# Designing a minibinder against a putative viral sulfotransferase

The target is a putative sulfotransferase domain-containing protein from a viral metagenome.

Target sequence: MEVGVKAFIVGCPRTGTTWMVEMLADHPDVYHITGDDFAHWILGKPGKESGCFQPEIGYSTALVKMVFSMIEKDNPGKTLVEKTPWHVMCLDRLFQTFPDARVILMKRDPRAVVASMLRKFPFTHVTQCTHFWIESEQRSLPFLNRCHIVHYEDLHADLKGTYAKVCDFLSLPHAPANGTYEGELDIGTVDSWKQFLTPKQLDVIGSMLHNEGLEKAA

Starting binder: VDKNKVTAKQLFNAAEKLLKLVPKLKKFTLEAIVDFLKDEYGLSPDDVDDVDPSDVKEIRDLFRDLYGIDNDTGKDGFTDDDFDDLLSN

Computed backbone of the complex, before any changes:
């Protein structure tokens, strides 16, 4: 029996982090940590994501450890899973706080990510969206050998097989990938960026990736 | 308080005093803080040996956070002198 596993789902927004956490939150052996737990214990900000490692929230390492310890005691035998995509920018602090943390790093084709950002966040520009993806990729690079990498395209192509490997990584028994999540996914969007992005937007993305040496990351 | 000699016993006594300063944090019982200090830092309430300075710093940061959450002055209202006062009898 393993001592309490602490798992973190991270990645650039629009890479399937919500899809992953919804499947794991349905798992009988998982407790899904959110901002509501921080609101409960320390009068923190409620919400779907704790953001506990973000500099702006201002929590000390010891406070984060204490809140997780209290959650663990309230949920004995559970694997603790937290999802804040932006923690991809804070992996150094995450691993300093929890050296044995298991990190699931979500990845997706940057063109698909940028297309999804442009659709969801009106008034953003392709350069802003691409820059955010690049920063996310660069900030995770030193930690790749410490993460279980999950590609959005693999979730789409083989949901059950990809999720089974996540469960293995977390030392969880296999469980069904809940079907309600499938009904909420745009399964046809793996390639939808091809019809959404203009040739000029694709040239901007390609140029920015080339300038950073990331053109093969797609 | 002797800044070079902080014992586990002093830290547990200081935790009890801190709770009187944070009445809004009702879920933070003495038992919860005591258990955390034992489990995370391997401390014993009766231990009179010096605690690793890096652990003392983390516990100070914890006390400062808890104080700042409960008090209108925020974290800045809890100084190193306030921490030293909690360590003293």
């Amino acid at each position: 029996m393993e001592v309490g596993v602490k798992a973190f789902i991270v990645g650039c927004p629009r890479t399937g982090t919500t899809w992953m956490v919804e499947m794991l939150a349905d798992h009988p052996d998982v407790y899904h940590i959110t901002g509501d737990d921080f609101a409960h214990w320390i009068l923190g900000k409620p919400g779907k994501e704790s953001g506990c490692f973000q500099p702006e929230i201002g929590y000390s390492t010891a406070l984060v450890k204490m809140v997780f310890s209290m959650i663990e005691k309230d949920n004995p035998g559970k694997t603790l899973v937290e999802k804040t995509p932006w923690h991809v920018m804070c992996l150094d602090r995450l691993f300093q706080t929890f050296p044995d943390a298991r990190v699931i790093l979500m990845k997706r084709d940057p063109r698909a990510v940028v297309a999804s950002m442009l659709r969801k966040f009106p008034f953003t520009h392709v350069t802003q969206c691409t820059h955010f993806w690049i920063e996310s990729e660069q900030r995770s690079l030193p930690f790749l050998n410490r993460c279980h990498i999950v590609h959005y395209e693999d979730l789409h192509a083989d949901l059950k097989g990809t999720y089974a490997k996540v469960c293995d990584f977390l030392s969880l028994p296999h469980a069904p990938a809940n079907g309600t999540y499938e009904g909420e996914l745009d399964i046809g969007t793996v390639d939808s960026w091809k019809q959404f992005l203009t040739p000029k937007q694709l040239d901007v993305i390609g140029s920015m990736l080339h300038n950073e040496g990331l053109e093969k990351a797609a | 308080v002797d800044k070079n000699k902080v014992t586990a016993k002093q830290l547990f006594n200081a935790a009890e005093k801190l709770l009187k300063l944070v009445p809004k944090l009702k879920k933070f019982t003495l038992e919860a803080i005591v258990d955390f200090l034992k489990d995370e830092y391997g401390l014993s309430p009766d231990d009179v040996d010096d605690v690793d300075p890096s652990d003392v710093k983390e516990i100070r940061d914890l006390f400062r956070d808890l104080y700042g959450i409960d008090n209108d002055t925020g974290k800045d209202g809890f100084t190193d002198d306030d921490f030293d006062d909690l360590l003293s009898n």

The structures and binding effects described here, however plausible, are computed predictions rather than measurements.

## F28N, F36L, E40A and E58R

The first mutant changes F to N at position 28, F to L at 36, E to A at 40 and E to R at 58. In predicted binding, it is a large step backward from the starting design.

Originally, loop residue F28 rests against the target's W41, I42 and M66, while F36 in helix 2 covers the target's K65, M66 and S69. The binder's E40 and E58 form salt bridges with that same K65. The mutant has no reliable pose, but losing aromatic rings and complementary charges together is a plausible cause.

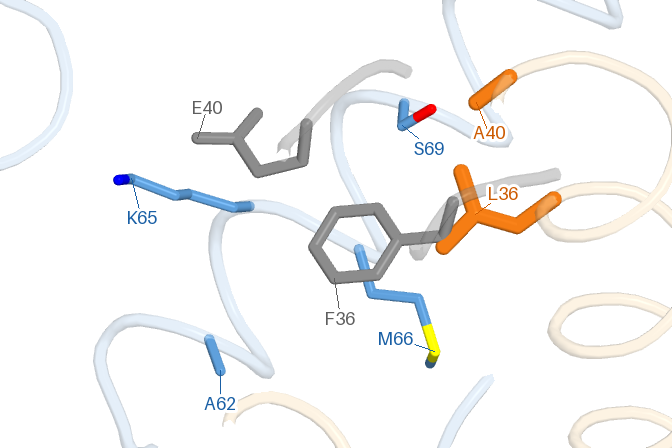
Positions 36 (F to L) and 40 (E to A), with old side chains gray, new ones orange and target A62, K65, M66 and S69 blue. These views use one predicted model apiece and draw its polar contacts as dashes; the description keeps to bonds found in a majority of the models.

## Y41N and E58W

Our model estimates that Y to N at position 41 with E to W at 58 sharply diminishes binding.

The binder's W58, in helix 3, lies against target A62 but gives up the salt bridge to K65. Binder Y41 only grazed A62, and N41 makes no lasting contact. The binder's L25 also leaves target L43. The new packing apparently cannot cover these losses.

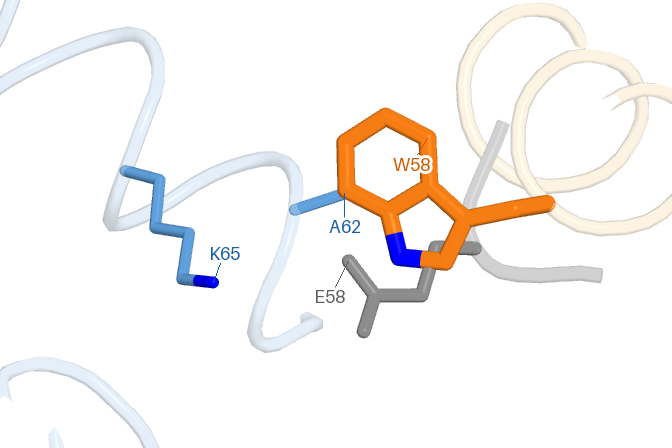
E to W at position 58, beside target A62 and K65.

## F36M and E58F

According to the structural model, F to M at position 36 with E to F at 58 greatly decreases binding.

No dependable pose emerges. Methionine is hydrophobic but lacks a ring's flat face, and phenylalanine cannot pair with the charge of target K65. Either could be responsible.

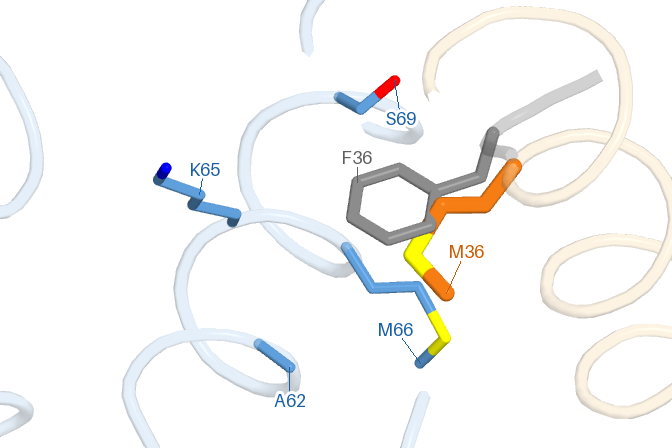
F to M at position 36, near target K65, M66 and S69.

## E58Q and L62D

When E to Q at position 58 and L to D at 62 are modeled, the complex is strongly destabilized.

In the starting design, the binder's L62 nestles from helix 3 against target A62, L63 and M66. Burying an aspartate there would probably be costly, and glutamine removes a negative charge beside target K65. The mutant's placement is too uncertain to confirm either explanation.

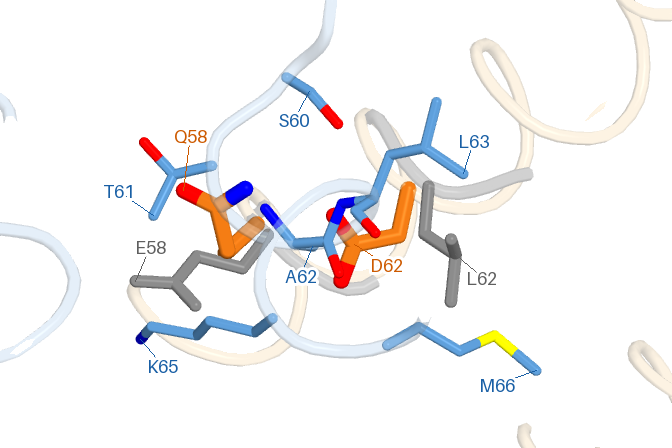
L to D at position 62 and E to Q at 58, laid onto the earlier pose near target A62, L63, K65 and M66.

## K27P, F28Y, F36K and D61I

This mutant combines K to P at position 27, F to Y at 28, F to K at 36 and D to I at 61. Predicted binding falls far below the starting design's.

Binder K27 had leaned on target H40 and W41, while binder D61 only brushed S60. With no trustworthy pose, blame is uncertain, though K36 is a suspect: it brings positive charge toward target K65 and M66.

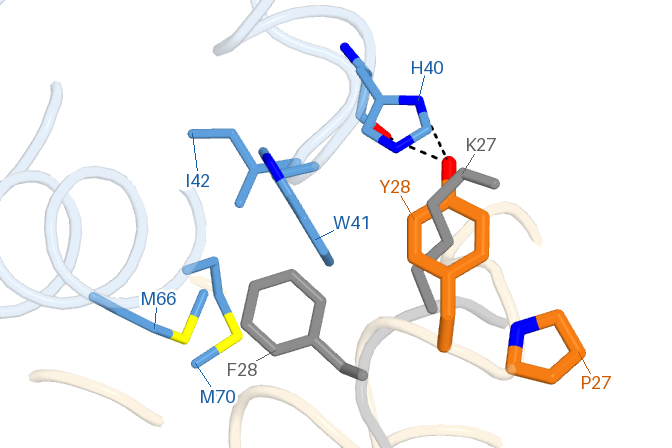
F to Y at position 28 and K to P at 27, near target H40, W41, I42 and M66.

## K27R and Y41F

Our model estimates that K to R at position 27 with Y to F at 41 diminishes binding.

Both substitutions are conservative, yet neither new residue holds a contact. The binder's F28 gains target H40 and its A32 gains W41, while its L25 loses L43. This rearrangement seems a poor trade, and the starting design stays ahead.

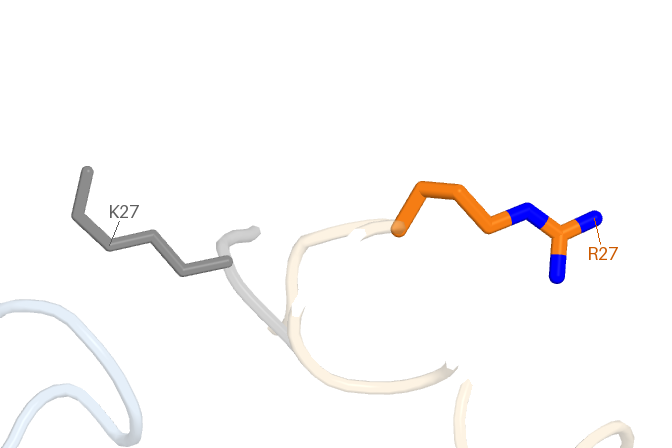
K to R at position 27, with the old binder laid onto the new pose and no target residue close enough to draw.

## K26P and V48S

According to the structural model, K to P at position 26 with V to S at 48 increases binding. This becomes the best design so far, and both substitutions carry forward.

Neither loop position steadily touches the target, before or after, so contacts do not explain the gain. Proline might stiffen the loop carrying the binder's L25 and F28, but its effect is not isolated. In this design's model, binder K27 has no steady contact and I33 only grazes target M66.

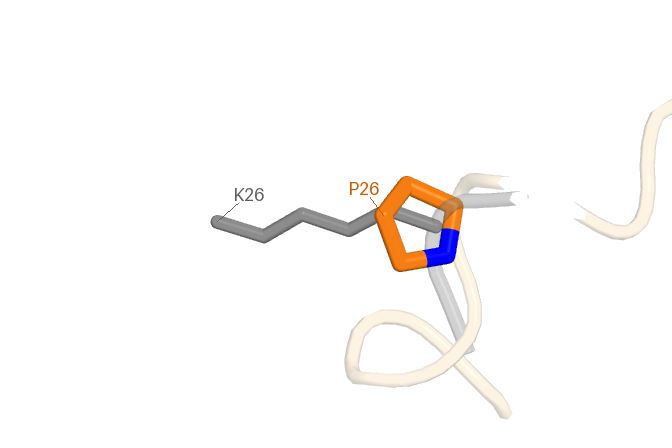
K to P at position 26, with no target residue close enough to draw.

## F28Y, E40N, L62M and D65Y

When F to Y at position 28, E to N at 40, L to M at 62 and D to Y at 65 are modeled, the complex is about as stable as before. The substitutions are not kept.

The binder's Y28 keeps target W41 and adds hydrogen bonds to H40. Its Y65, in helix 3, trades hydrogen bonds with target S60 for broader packing on I42, G58, Y59 and L63. Meanwhile, binder M62 no longer reaches target M66, and the salt bridges to target K65 disappear. Gains and losses appear to cancel.

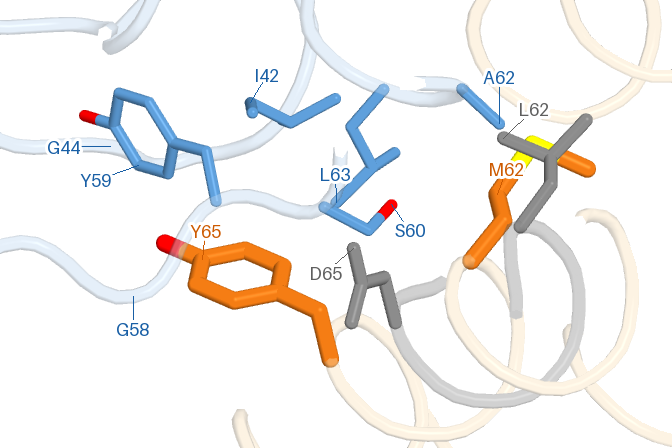
D to Y at position 65 and L to M at 62, near target I42, G58, Y59, S60, A62 and L63.

## K27Y, I33Y, D39A and Y41L

Here the substitutions are K to Y at position 27, I to Y at 33, D to A at 39 and Y to L at 41. For predicted binding, they are a major setback from the best design so far.

Alanine removes the salt bridge from helix 2 to target K73. Binder Y33 only skims M66, and Y27 and L41 find no partner. The binder's L25 also loses target I42 and L43, and its F36 loses S69. A new contact between binder A32 and target M66 seems little compensation.

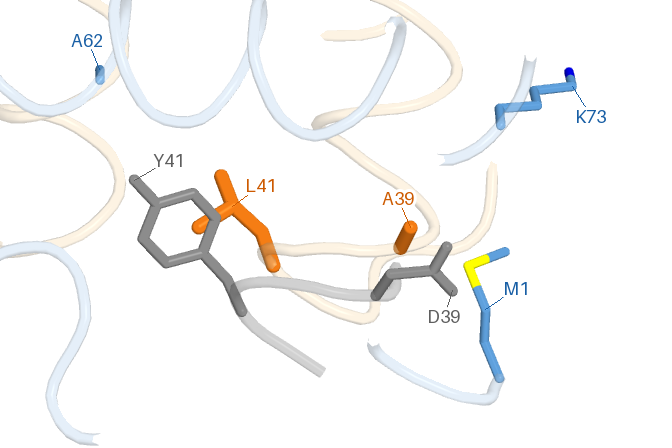
D to A at position 39 and Y to L at 41, with target M1, A62 and K73.

## F36W, L62I, D65T and I69E

Our model estimates that F to W at position 36, L to I at 62, D to T at 65 and I to E at 69 together diminish binding severely.

Binder W36 and I62 keep their predecessors' partners, so the trouble may lie elsewhere. The binder's E69 abandons target I42 and L43, a greasy patch ill suited to a carboxylate. Its T65 touches target Y59 and L63 but loses the hydrogen bonds to S60. The salt bridges to target K65 also go, as does binder K75's hydrogen bond to the G58 backbone.

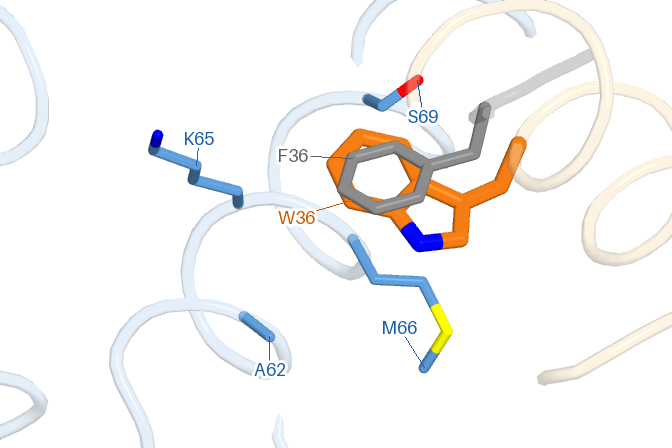
F to W at position 36, beside target K65, M66 and S69.

## L25R, K27R, K38D and D85F

According to the structural model, L to R at position 25, K to R at 27, K to D at 38 and D to F at 85 markedly decrease binding.

The binder's L25 sat against target I42 and L43, whereas R25 only brushes L43. Binder R27 picks up target H40 and W41, and positions 38 and 85 still lack steady contacts. The lost hydrophobic packing is the likeliest cause.

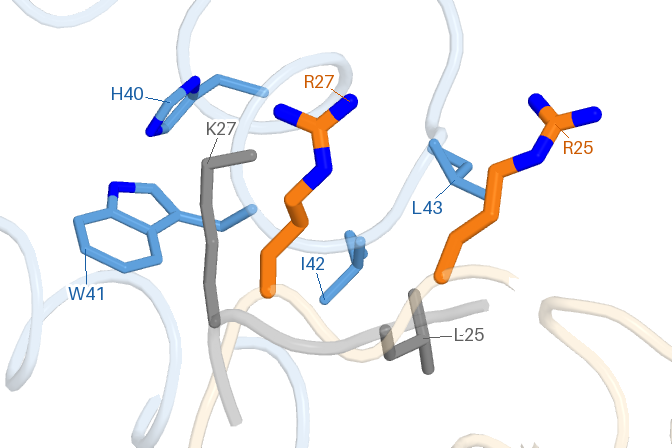
L to R at position 25 and K to R at 27, near target H40, W41, I42 and L43.

## E40I and D61E

When E to I at position 40 and D to E at 61 are modeled, the complex is substantially destabilized.

Isoleucine ends the salt bridge to target K65 and offers no contact in return, and binder F36 slips off S69. Position 61 just grazes target S60 either way, which points toward position 40.

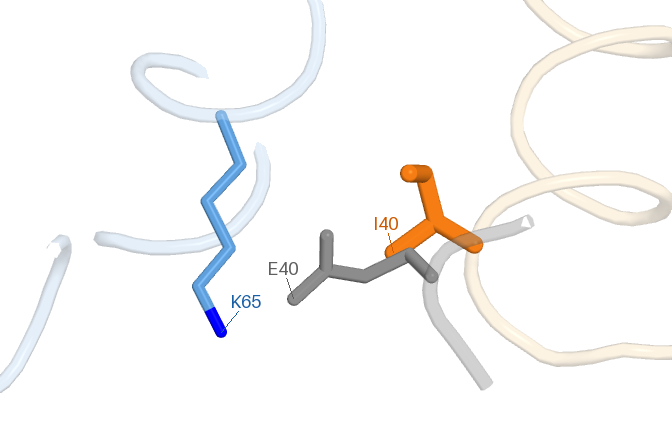
E to I at position 40, beside target K65.

## K27L, F36K, E58I and L62K

This mutant changes K to L at position 27, F to K at 36, E to I at 58 and L to K at 62. Its predicted binding is far weaker than that of the best design so far.

The model cannot place it convincingly. Lysines replace the hydrophobic residues covering target M66, and an acidic partner of target K65 is gone, so both packing and charge probably suffer.

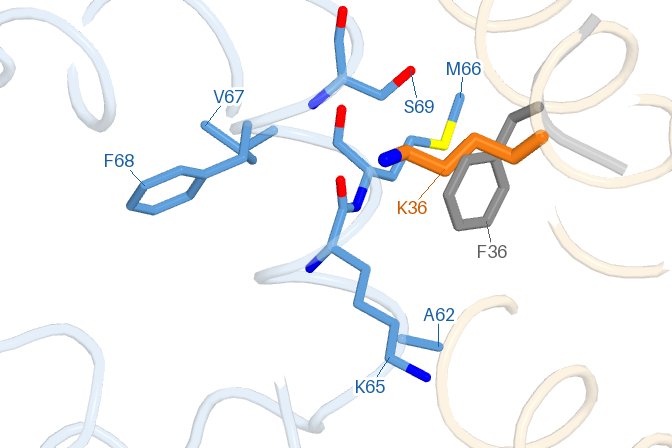
F to K at position 36, laid onto the earlier pose near target K65, M66 and S69.

## A32S and K75R

Our model estimates that A to S at position 32 with K to R at 75 leaves binding essentially unchanged, and neither is kept.

In helix 2, serine is small enough to sit against target M70 as alanine does. Arginine, like lysine, donates a hydrogen bond from its loop to the backbone of target G58.

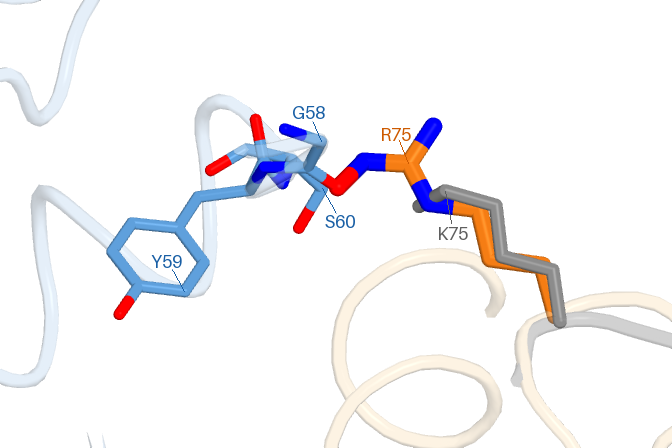
K to R at position 75, near target G58, Y59 and S60.

## K24R and I33K

According to the structural model, K to R at position 24 with I to K at 33 decreases binding steeply.

Contacts do not explain this: before and after, position 24 only grazes target L43, and position 33 only grazes M66. Perhaps isoleucine supports the binder's own packing around helix 2.

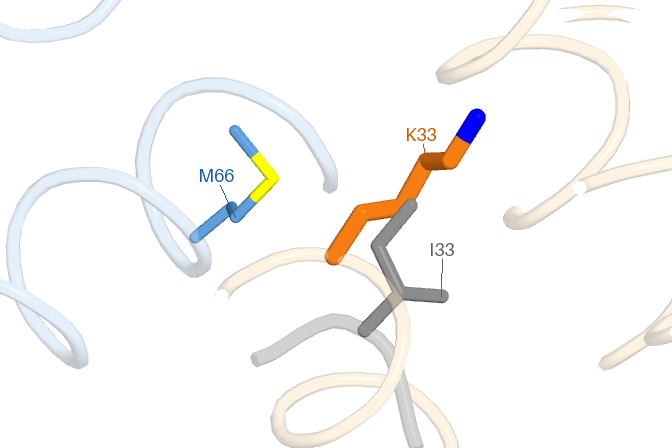
I to K at position 33, beside target M66.

## K3F, V22I, D39E and G68V

When K to F at position 3, V to I at 22, D to E at 39 and G to V at 68 are modeled, the complex is stabilized. All four carry forward into the new best design so far.

Only position 39 steadily touches the target, and glutamate keeps the salt bridge to K73. Its longer reach may help, or the other substitutions may firm up the binder's fold, but none can be credited alone.

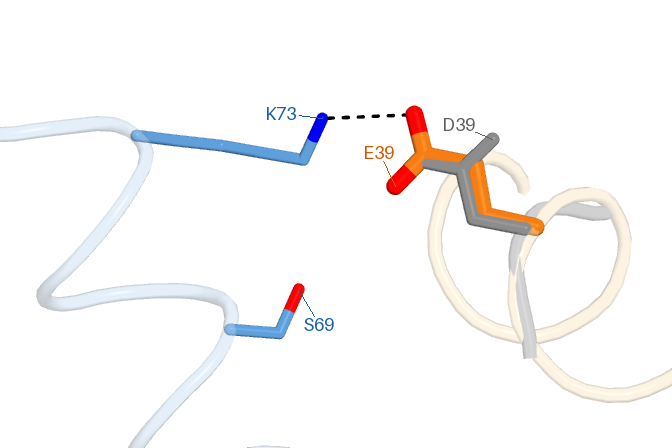
D to E at position 39, near target S69 and K73.

## N4D and K27P

In predicted binding, N to D at position 4 with K to P at 27 is neither a gain nor a loss, so neither is kept.

Position 4 makes no steady contact. Binder K27 again rests on target H40 and W41 in the best design so far, and proline gives that up, suggesting the contact is dispensable.

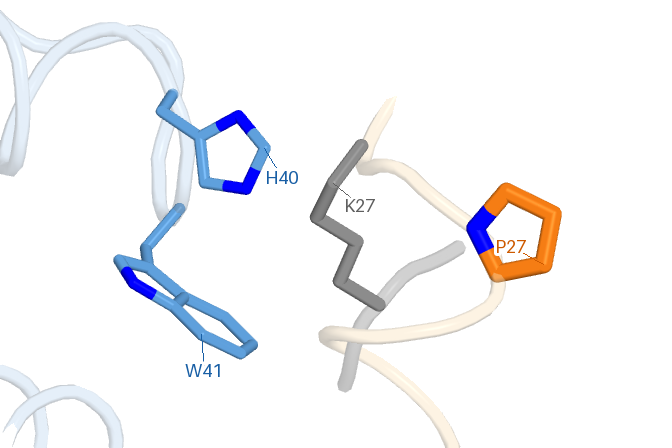
K to P at position 27, near target H40 and W41.

## The best design overall

The best design adds K to F at position 3, V to I at 22, K to P at 26, D to E at 39, V to S at 48 and G to V at 68 to the starting binder. It is predicted to bind better than the start, and its interface is modeled with confidence.

Final binder: VDFNKVTAKQLFNAAEKLLKLIPKLPKFTLEAIVDFLKEEYGLSPDDSDDVDPSDVKEIRDLFRDLYVIDNDTGKDGFTDDDFDDLLSN

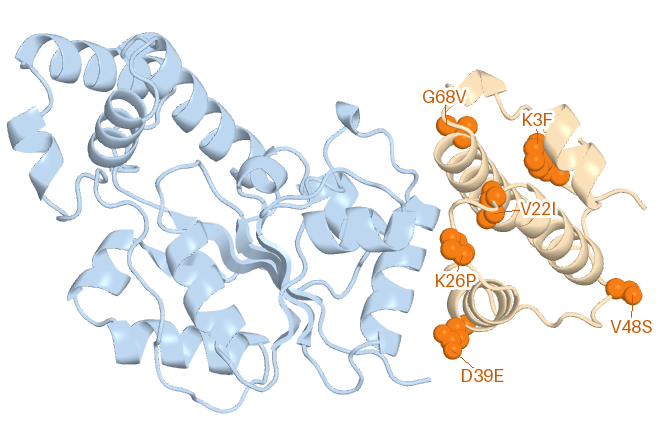
The final complex, with the target pale blue, the binder pale orange and side chains that differ from the start as orange spheres.

## What this target wants

The predictions favor hydrophobic cover for the target's nonpolar patches. The binder's F28, I33, F36 and L62 gather around target M66, with L62 also reaching A62 and L63, while binder L25 and I69 cover target I42 and L43. Every mutant that puts a charge at binder position 25, 33, 36, 62 or 69 is predicted to fare far worse, though always alongside other substitutions.

They also favor acidic partners for the target's lysines: binder E40 and E58 for K65, and E39 for K73. Binder D65 and K75 add hydrogen bonds to target S60 and the G58 backbone. Avoid removing these links without a replacement. The mutant that loses the K65 salt bridges and still breaks even gains new contacts through tyrosines at binder positions 28 and 65.

Binder positions 27, 32 and 75 appear to tolerate some change. Both predicted improvements keep the main interface chemistry and mostly alter residues without steady target contacts, so the surrounding scaffold is worth exploring too.